The surface that the binder covered was largely helical, with a glycine-rich stretch of exposed backbone, a hydrophobic patch and many acidic side chains. It belonged to a Paenibacillus protein annotated as containing a DNA mimic protein DMP19 C-terminal domain. The binder was an antibody Fv, and its VH and VL residues are numbered sequentially along each chain, without an antibody numbering scheme.

Target sequence: MDKETVWQSIWQKVENDGQSSLNKYERIWLNVDGLIGDVNGGGLISFFYNHGADNYKETIEDLETIGAESAITLVNNIGSMFPDGVPPVNIEERNEIIDSWEHDELNEFFENLDEQFYAIMDDLENKLEPVIAEAIKLADE

Starting Fv: VH: QVQLVESGPGRVKPSQTLSLTCTVSGDSISNSDYQWNWIRQPAGKELEWIGRITGFGFTRYNPSLKSRVTISVDRSKNEFSLTLNSVTAADTAVYFCGRSNDQNYIEYWGQGTLVTVSS VL: AIQMTQSPSTLSASVGDRVTITCRASQDVRRLLAWYQQKPGKAPKLLIYDASSLQSGVPTRFSGSGSGTEFTLTISSLQPDDFASYYCQQNFGSSTFGRGTKVEIK

The predicted pose of the binder on its target:
Amino acid sequence: MDKETVWQSIWQKVENDGQSSLNKYERIWLNVDGLIGDVNGGGLISFFYNHGADNYKETIEDLETIGAESAITLVNNIGSMFPDGVPPVNIEERNEIIDSWEHDELNEFFENLDEQFYAIMDDLENKLEPVIAEAIKLADE
Amino acid sequence: QVQLVESGPGRVKPSQTLSLTCTVSGDSISNSDYQWNWIRQPAGKELEWIGRITGFGFTRYNPSLKSRVTISVDRSKNEFSLTLNSVTAADTAVYFCGRSNDQNYIEYWGQGTLVTVSS
Amino acid sequence: AIQMTQSPSTLSASVGDRVTITCRASQDVRRLLAWYQQKPGKAPKLLIYDASSLQSGVPTRFSGSGSGTEFTLTISSLQPDDFASYYCQQNFGSSTFGRGTKVEIK
């Protein structure tokens, strides 16, 4: 199967049966690609404001699995701002906390984190490629 | 269908502030899948991306305009707006609003509104 | 900021011609590049996203290729409706448009 067909099947599995129905390569692909998309669109803060951080723990684990330590460090710069040092799983609770922050003061900090993330994006995508290849290979089996 | 419509004054005097509003229909401005953009085009010239805002208020600006630009969102009106300070004749352009996704390509554009900066 | 060099600035062509427009980015933008068509007095219309993916409703005579720093829009057989201006847009972080290519009747 081609990459796009496999990607669509991953989303179908998540819709039908949730993220737990994915093999480890599919999960890493889903979570890391989602993080990259959030950073590129609305910035790293969007990962936390959107549904990406519902799976914060899993995303950190997946980044660890592919050896993406620079990405983990950048994600944790925001993750550690939450009261318990980790974002709540519930999106409404997360958004309420983020809405309480002094956004004007933090905008420069978030932009700086985004620029740092852009600088490691090539390396992160290179680390993701073998995972994508394995997910495609397993889908053919 | 998603529609975006720009509104604001067609003329602004030099050194004053240009203010525009984009009214969104057919989608919620709070939809976390999307970002809301301003783009401009001087007559016969290239498109220039001004910046974008998320539905919860986080912005990214074109570095060349950042010192003069503010983009804001009004969720209750389903609108987002552009403020450009200290305008000159070089700011005369058609201004577009647009919706982008996390790949930042703009699928839906407003019709555009001409803003002329003149005495 | 990422600079986009689009060429040519103007292209004269006839109906049926194969048309090729190129964009070069000053740094690697992976596949995060879009192509737009714009007719006078109108907003741009998305043709191609992610370098090579055809937007819904766009004729298959349009195709995109490339990754990294070099990208190409191709119209395989130019039609009367295709006389317009074309813009590339890099989408990596902050966004940058090319200067445009006007495709004119020969």
């Amino acid at each position: 199967m081609d990459k796009e067909t496999v990607w669509q099947s991953i989303w179908q599995k998540v819709e039908n049966d949730g993220q737990s129905s994915l093999n480890k390569y599919e999960r890493i692909w889903l979570n890391v690609d989602g993080l990259i998309g959030d950073v590129n669109g609305g910035g790293l803060i969007s990962f936390f404001y959107n549904h990406g951080a519902d799976n914060y723990k899993e995303t950190i684990e997946d980044l660890e699995t592919i050896g993406a330590e620079s990405a983990i460090t950048l994600v944790n710069n925001i993750g550690s701002m939450f009261p318990d040092g980790v974002p709540p799983v519930n999106i409404e609770e997360r958004n309420e906390i983020i809405d309480s922050w002094e956004h004007d003061e933090l905008n420069e900090f978030f932009e700086n984190l985004d620029e740092q993330f852009y600088a490691i994006m090539d390396d992160l995508e290179n680390k993701l490629e073998p995972v994508i290849a394995e997910a495609i290979k397993l889908a053919d089996e | 269908q998603v529609q975006l419509v720009e509104s604001g004054p067609g003329r602004v005097k030099p050194s004053q502030t240009l203010s525009l509003t984009c009214t969104v229909s057919g989608d919620s401005i709070s939809n976390s899948d999307y970002q809301w953009n301003w783009i401009r085009q001087p007559a016969g010239k290239e498109l220039e991306w001004i910046g974008r805002i998320t539905g919860f208020g986080f912005t990214r600006y074109n570095p060349s305009l950042k010192s003069r630009v503010t983009i804001s969102v009004d969720r209750s009106k389903n609108e987002f707006s552009l403020t450009l300070n200290s305008v000159t004749a070089a700011d005369t352009a058609v201004y577009f609003c647009g919706r982008s996704n996390d790949q930042n390509y703009i699928e839906y554009w407003g019709q555009g509104t001409l803003v002329t900066v003149s005495s | 900021a990422i600079q986009m060099t689009q060429s040519p600035s103007t292209l004269s062509a006839s109906v049926g011609d194969r048309v090729t427009i190129t964009c070069r980015a000053s740094q690697d933008v992976r596949r995060l590049l879009a192509w737009y068509q714009q007719k006078p007095g109108k907003a741009p219309k998305l043709l191609i996203y992610d370098a090579s993916s055809l937007q819904s409703g766009v004729p298959t005579r349009f195709s995109g290729s490339g990754s990294g720093t070099e990208f190409t829009l191709t119209i395989s057989s130019l039609q009367p409706d295709d006389f317009a201006s074309y813009y590339c847009q890099q989408n990596f972080g902050s966004s940058t448009f090319g200067r445009g290519t006007k495709v004119e009747i020969k």

All structures and outcomes here were computational predictions, untested in the laboratory. Each candidate was built on the best design so far, called the reference, and compared with it. The starting Fv was the first reference.

The first candidate, VH Asp102Tyr in CDR-H3, underperformed badly in silico. The aspartate had rested against target Gly37 while its backbone hydrogen-bonded to target Asn40. With tyrosine, no reliable binding mode emerged, so there were no new contacts to inspect. A bulky ring may have been hard to fit so close to the target's main chain.

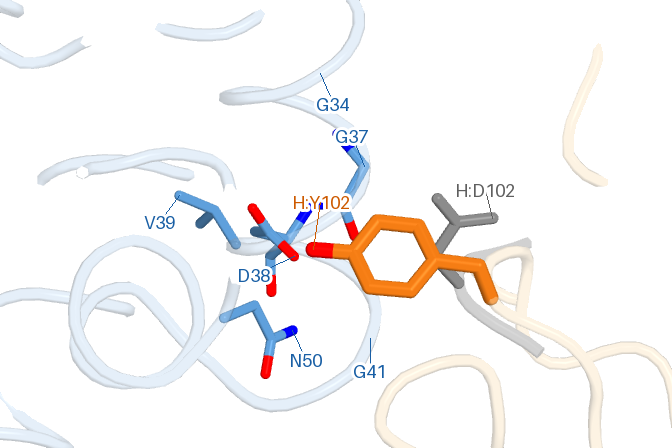
VH Asp102Tyr is overlaid on the earlier pose near target Gly37, Asp38 and Gly41, with the old side chain gray, the new one orange and target residues blue. Here and below, any dashes link polar atoms that lie close in one sampled model; the description keeps to bonds found in a majority of the models.

With VH Thr54Glu/Gln103Asp, the modelled interface deteriorated sharply. Thr54 in CDR-H2 had lain against target Gly42, and Gln103 in CDR-H3 had only grazed target Asn40. The candidate could not be placed with confidence. Adding negative charge opposite an acidic protein was a plausible cause, although the effects of the two substitutions could not be separated.

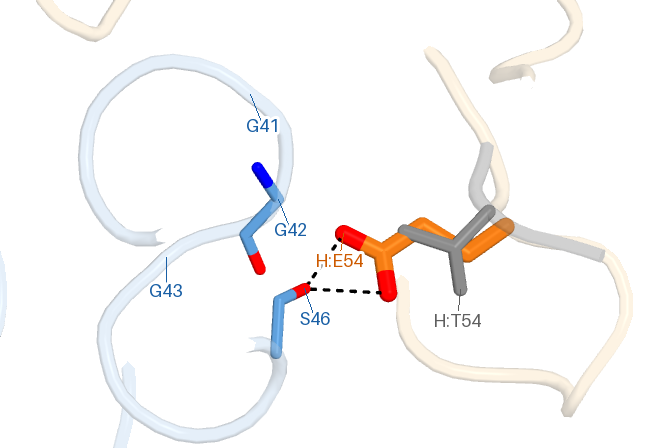
VH Thr54Glu is shown with target Gly41, Gly42, Gly43 and Ser46.

VH Phe56Thr/VL Arg30His was predicted to weaken binding greatly. VH Phe56 had packed against target Tyr49, while VL Arg30 in CDR-L1 had formed salt bridges with target Asp122 and Glu125. Threonine offers no aromatic surface, and histidine is shorter than arginine and mostly uncharged at neutral pH. Either loss could have explained why the pose became uncertain.

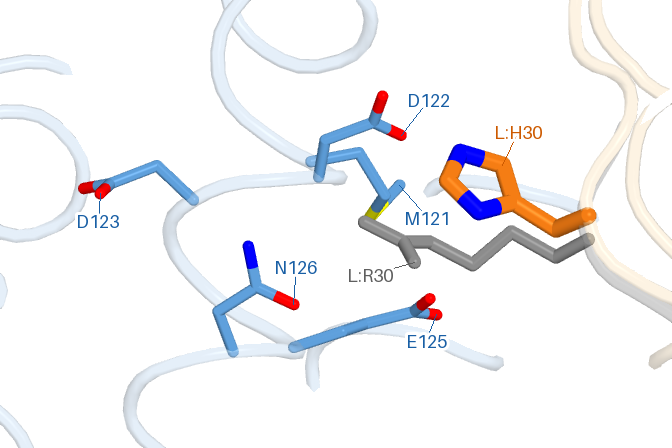
VL Arg30His is overlaid on the earlier pose beside target Met121, Asp122 and Glu125.

The modelled interaction also got much weaker with VH Phe58Gln/Asn104Asp. Phe58 in CDR-H2 had occupied the patch formed by target Ile45, Ile98, His103 and Phe110. VH Asn104 in CDR-H3 had hydrogen-bonded to the backbone of target Asn40. This candidate, which found no dependable pose, put a polar group on a mostly hydrophobic patch and exchanged an amide that can donate hydrogen bonds for a carboxylate that cannot. The share of each was unknown.

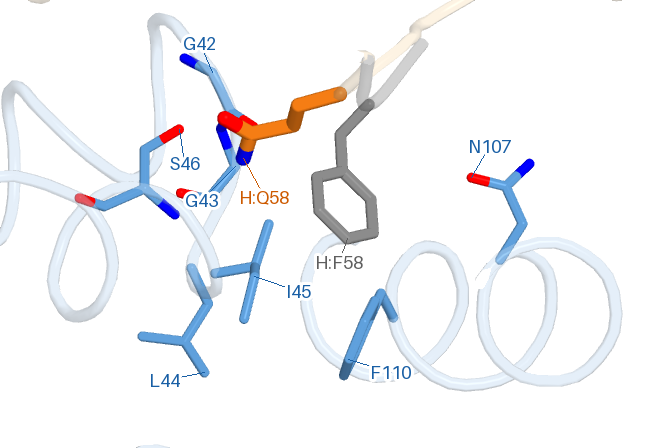
VH Phe58Gln is overlaid on the earlier pose near target Ile45, Asn107 and Phe110.

VH Gln35His/Asn104Thr underperformed the reference by a wide margin. Gln35 in CDR-H1 had fitted against target Gly41 and Gly42, and Asn104 had supplied its bond to the target Asn40 backbone. No convincing complex was predicted. A rigid imidazole and a short, branched threonine may have matched this stretch less well than the original amides, but neither was isolated here.

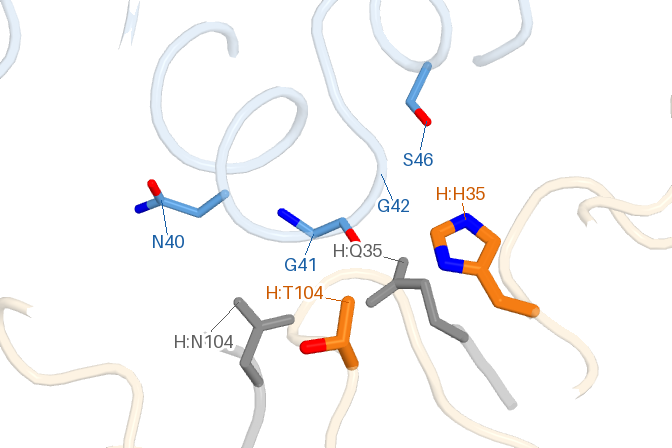
VH Gln35His/Asn104Thr is shown with target Asn40, Gly41, Gly42 and Ser46.

VH Phe58Leu, made alone, caused a large deterioration of the modelled interface. Leucine kept the position hydrophobic, yet the Fv no longer had a well-defined placement. This suggested that hydrophobicity was insufficient, and that the patch around target Ile45 and Phe110 needed the broad, flat face of an aromatic ring.

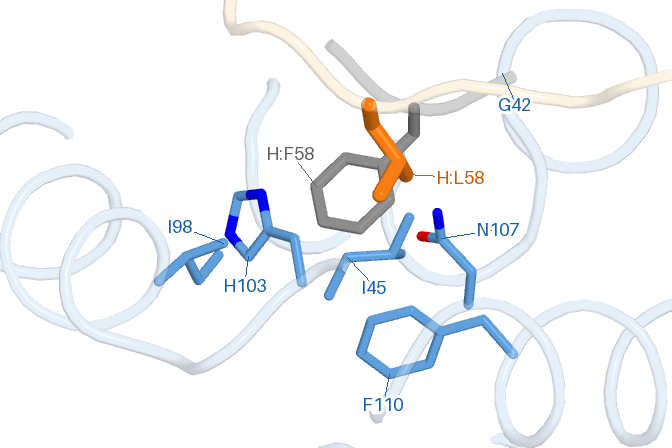
VH Phe58Leu is shown among target Ile45, Ile98, His103 and Phe110.

Next, VL Arg30Asn was predicted to weaken binding severely. The arginine had both packed against and paired with target Asp122 and Glu125. Short, neutral asparagine could offer neither the reach nor the charge, and the pose was again unresolved. As a lone substitution, it pointed to the value of a long cationic side chain here.

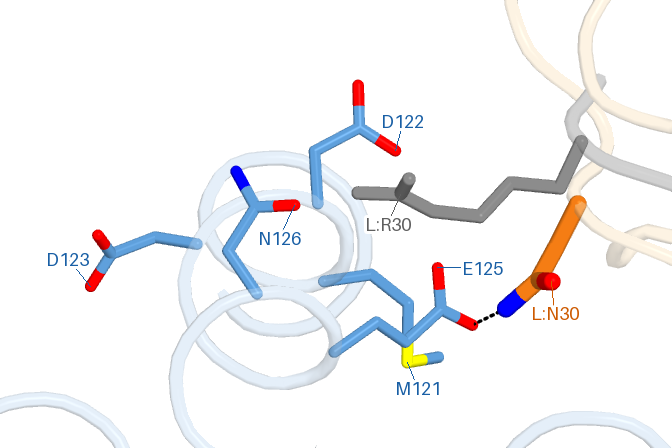
VL Arg30Asn is shown near target Met121, Asp122 and Glu125.

With VH Gly57Glu/Phe58Tyr, the modelled interface improved. Gly57 had made no consistent contact, and the glutamate only brushed target Asn107. VH Tyr58 kept the ring against target Ile45 and Phe110, traded Ile98 and His103 for Gly42 and Asn107, and hydrogen-bonded to target Asp114 and the Glu111 backbone. The gain could have come from those bonds or from an effect of glutamate on the loop's shape. Both substitutions were carried into the new reference.

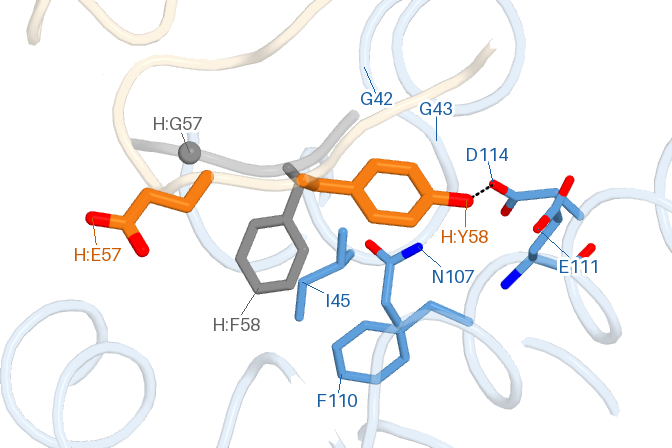
VH Gly57Glu/Phe58Tyr is shown with target Ile45, Asn107, Phe110, Glu111 and Asp114.

On that background, VH Asn104Leu made the modelled interaction far weaker and was discarded. Leucine resembles asparagine in size and branching, but its side chain cannot hydrogen-bond to the backbone of target Asn40. The absence of a trustworthy pose suggested that this polar link mattered more than filling the space.

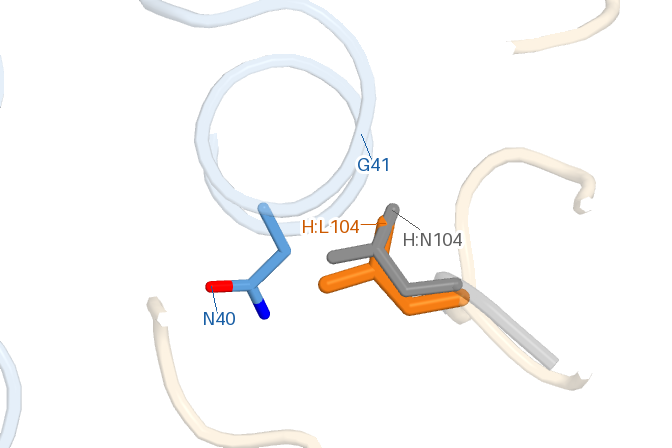
VH Asn104Leu is shown beside target Asn40 and Gly41.

VL Asn91Gly in CDR-L3 outperformed the reference in silico and replaced it. The hydrogen bond to target Asn40 came from the main chain of VL residue 91, so it survived removal of the side chain. Elsewhere, VL Arg30 stopped packing against target Asp122. These contacts did not explain the gain, though glycine may have let the loop adopt a less strained shape.

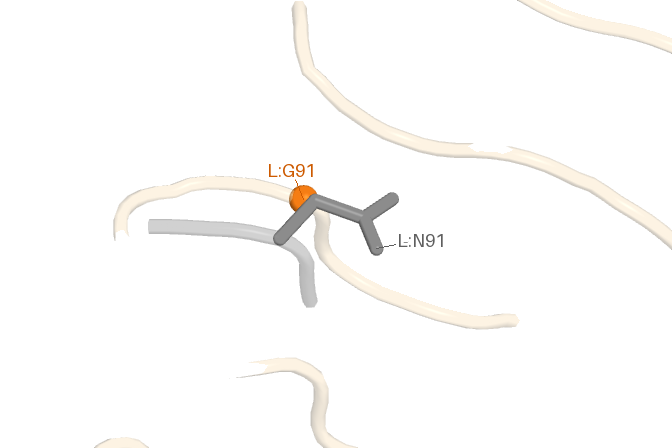
VL Asn91Gly is shown with no target residue near enough to be drawn.

For VH Arg60Ser/Asp102Gln, the modelled interface deteriorated heavily. Arg60 had formed a salt bridge with target Glu115 and had both packed against and hydrogen-bonded to target Tyr118. VH Asp102 had touched target Gly37 and bonded to Asn40 through its backbone, while lying near the like charge of target Asp38. The candidate had no credible pose. Any relief of that repulsion was apparently outweighed by losing the arginine, lengthening residue 102, or both.

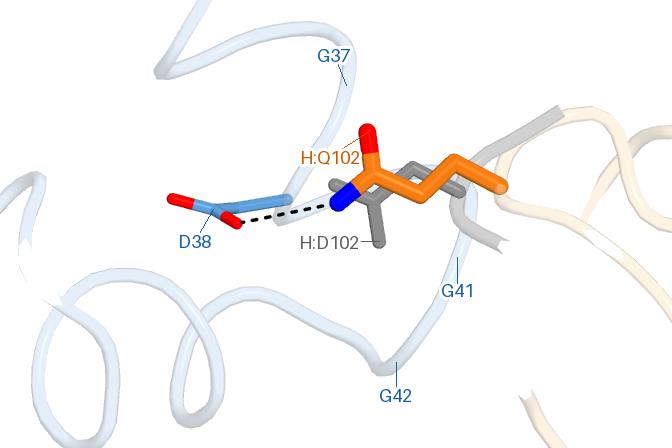
VH Asp102Gln is shown with target Gly37, Asp38, Gly41 and Gly42.

VH Asn104Ile/VL Ser52Asp was predicted to weaken binding. VL residue 52 had no sustained target contact before or after. VH Ile104 packed against target Asn40 and Gly41 in place of the asparagine's hydrogen bond, and VH Arg52, VH Asp102 and VL Gly91 also lost their bonds to target Asn40. New contacts from VH Thr59 to target Asn107 and from VH Arg60 to target Glu111 did not make up the difference. The isoleucine was the likelier cause, although it was not tried alone.

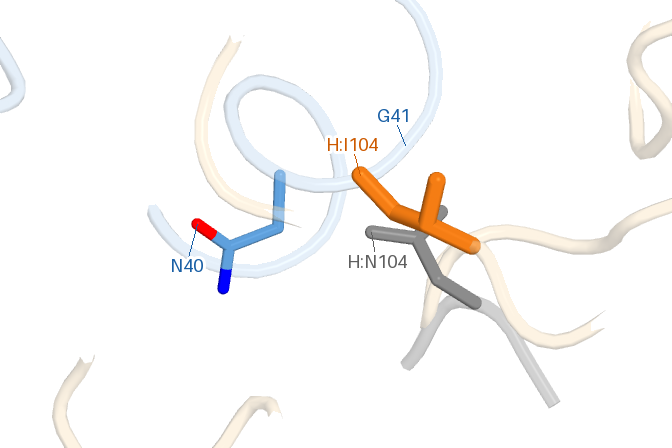
VH Asn104Ile is shown next to target Asn40 and Gly41.

The modelled interaction got stronger with VH Tyr58Phe, which restored the original residue and became the reference. The ring gave up its hydrogen bonds to target Glu111 and Asp114 and its contact with Gly42, but regained His103 while keeping Ile45, Asn107 and Phe110. The VH Thr59 backbone bonded to target Asn107, and VH Arg60 packed against target Glu111. VH Arg52 lost its bond to target Asn40 and settled against Gly42. The hydroxyl was therefore dispensable on this background, and removing it may have let CDR-H2 seat better.

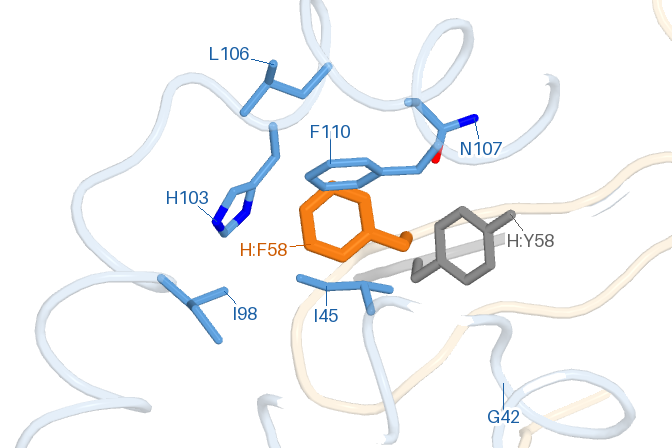
VH Tyr58Phe is shown among target Ile45, His103, Asn107 and Phe110.

VH Asn104Thr, this time alone, underperformed in silico and was not kept. Threonine touched target Asn40 without reproducing the hydrogen bond. VH Asp102 lost its backbone bonds to target Asn40 and Gly41, and VL Gly91 lost its bond to Asn40, while VL Leu32 gained a packing contact with that residue. As with isoleucine, the spread of losses suggested that asparagine helped organize the neighboring hydrogen bonds.

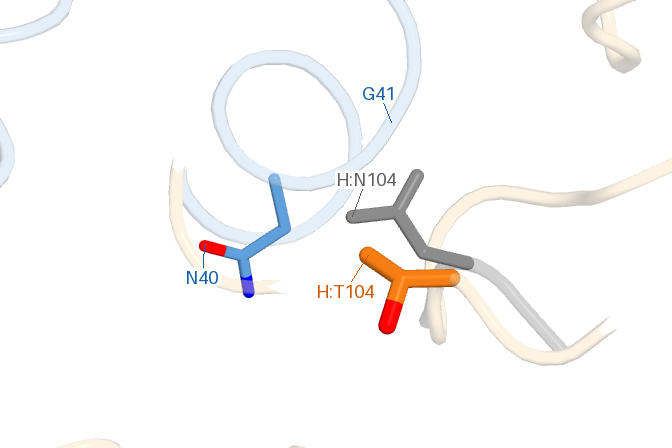
VH Asn104Thr is shown facing target Asn40 and Gly41.

The best design overall carried VH Gly57Glu and VL Asn91Gly, with phenylalanine back at VH position 58. It far outperformed the starting Fv in silico, and its interface was predicted with confidence.

Final Fv: VH: QVQLVESGPGRVKPSQTLSLTCTVSGDSISNSDYQWNWIRQPAGKELEWIGRITGFEFTRYNPSLKSRVTISVDRSKNEFSLTLNSVTAADTAVYFCGRSNDQNYIEYWGQGTLVTVSS VL: AIQMTQSPSTLSASVGDRVTITCRASQDVRRLLAWYQQKPGKAPKLLIYDASSLQSGVPTRFSGSGSGTEFTLTISSLQPDDFASYYCQQGFGSSTFGRGTKVEIK

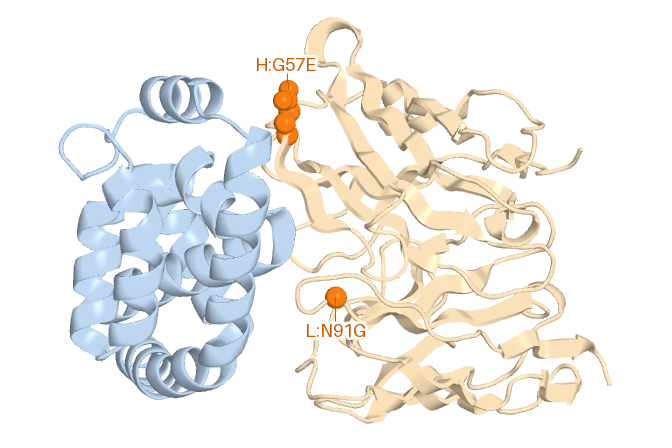
The whole final complex is shown with the target pale blue, the binder pale orange and side chains differing from the start as orange spheres.

The predictions favored a binder that met target Asn40 and Gly41 with a close network of hydrogen bonds. That meant keeping the amide of VH Asn104, the compact VH Asp102, and the backbone contacts of VL Gly91 and Gly93. The patch around target Ile45 and Phe110 called for an aromatic ring at VH 58, preferably phenylalanine in the final context. The acidic surface suited a long, positive side chain at VL 30, facing target Asp122 and Glu125. VH Arg60, which ended up paired with target Glu111 and Asp114, and VH Phe56, against target Tyr49, also looked worth keeping, though each was changed only alongside another residue.

The modelled gains came with changes beside these anchors, at VL 91 and possibly at VH 57, which was never tested alone. The predictions argued against bulk at VH 102, aliphatic or threonine replacements at VH 104, a non-aromatic residue at VH 58 and loss of the charge at VL 30.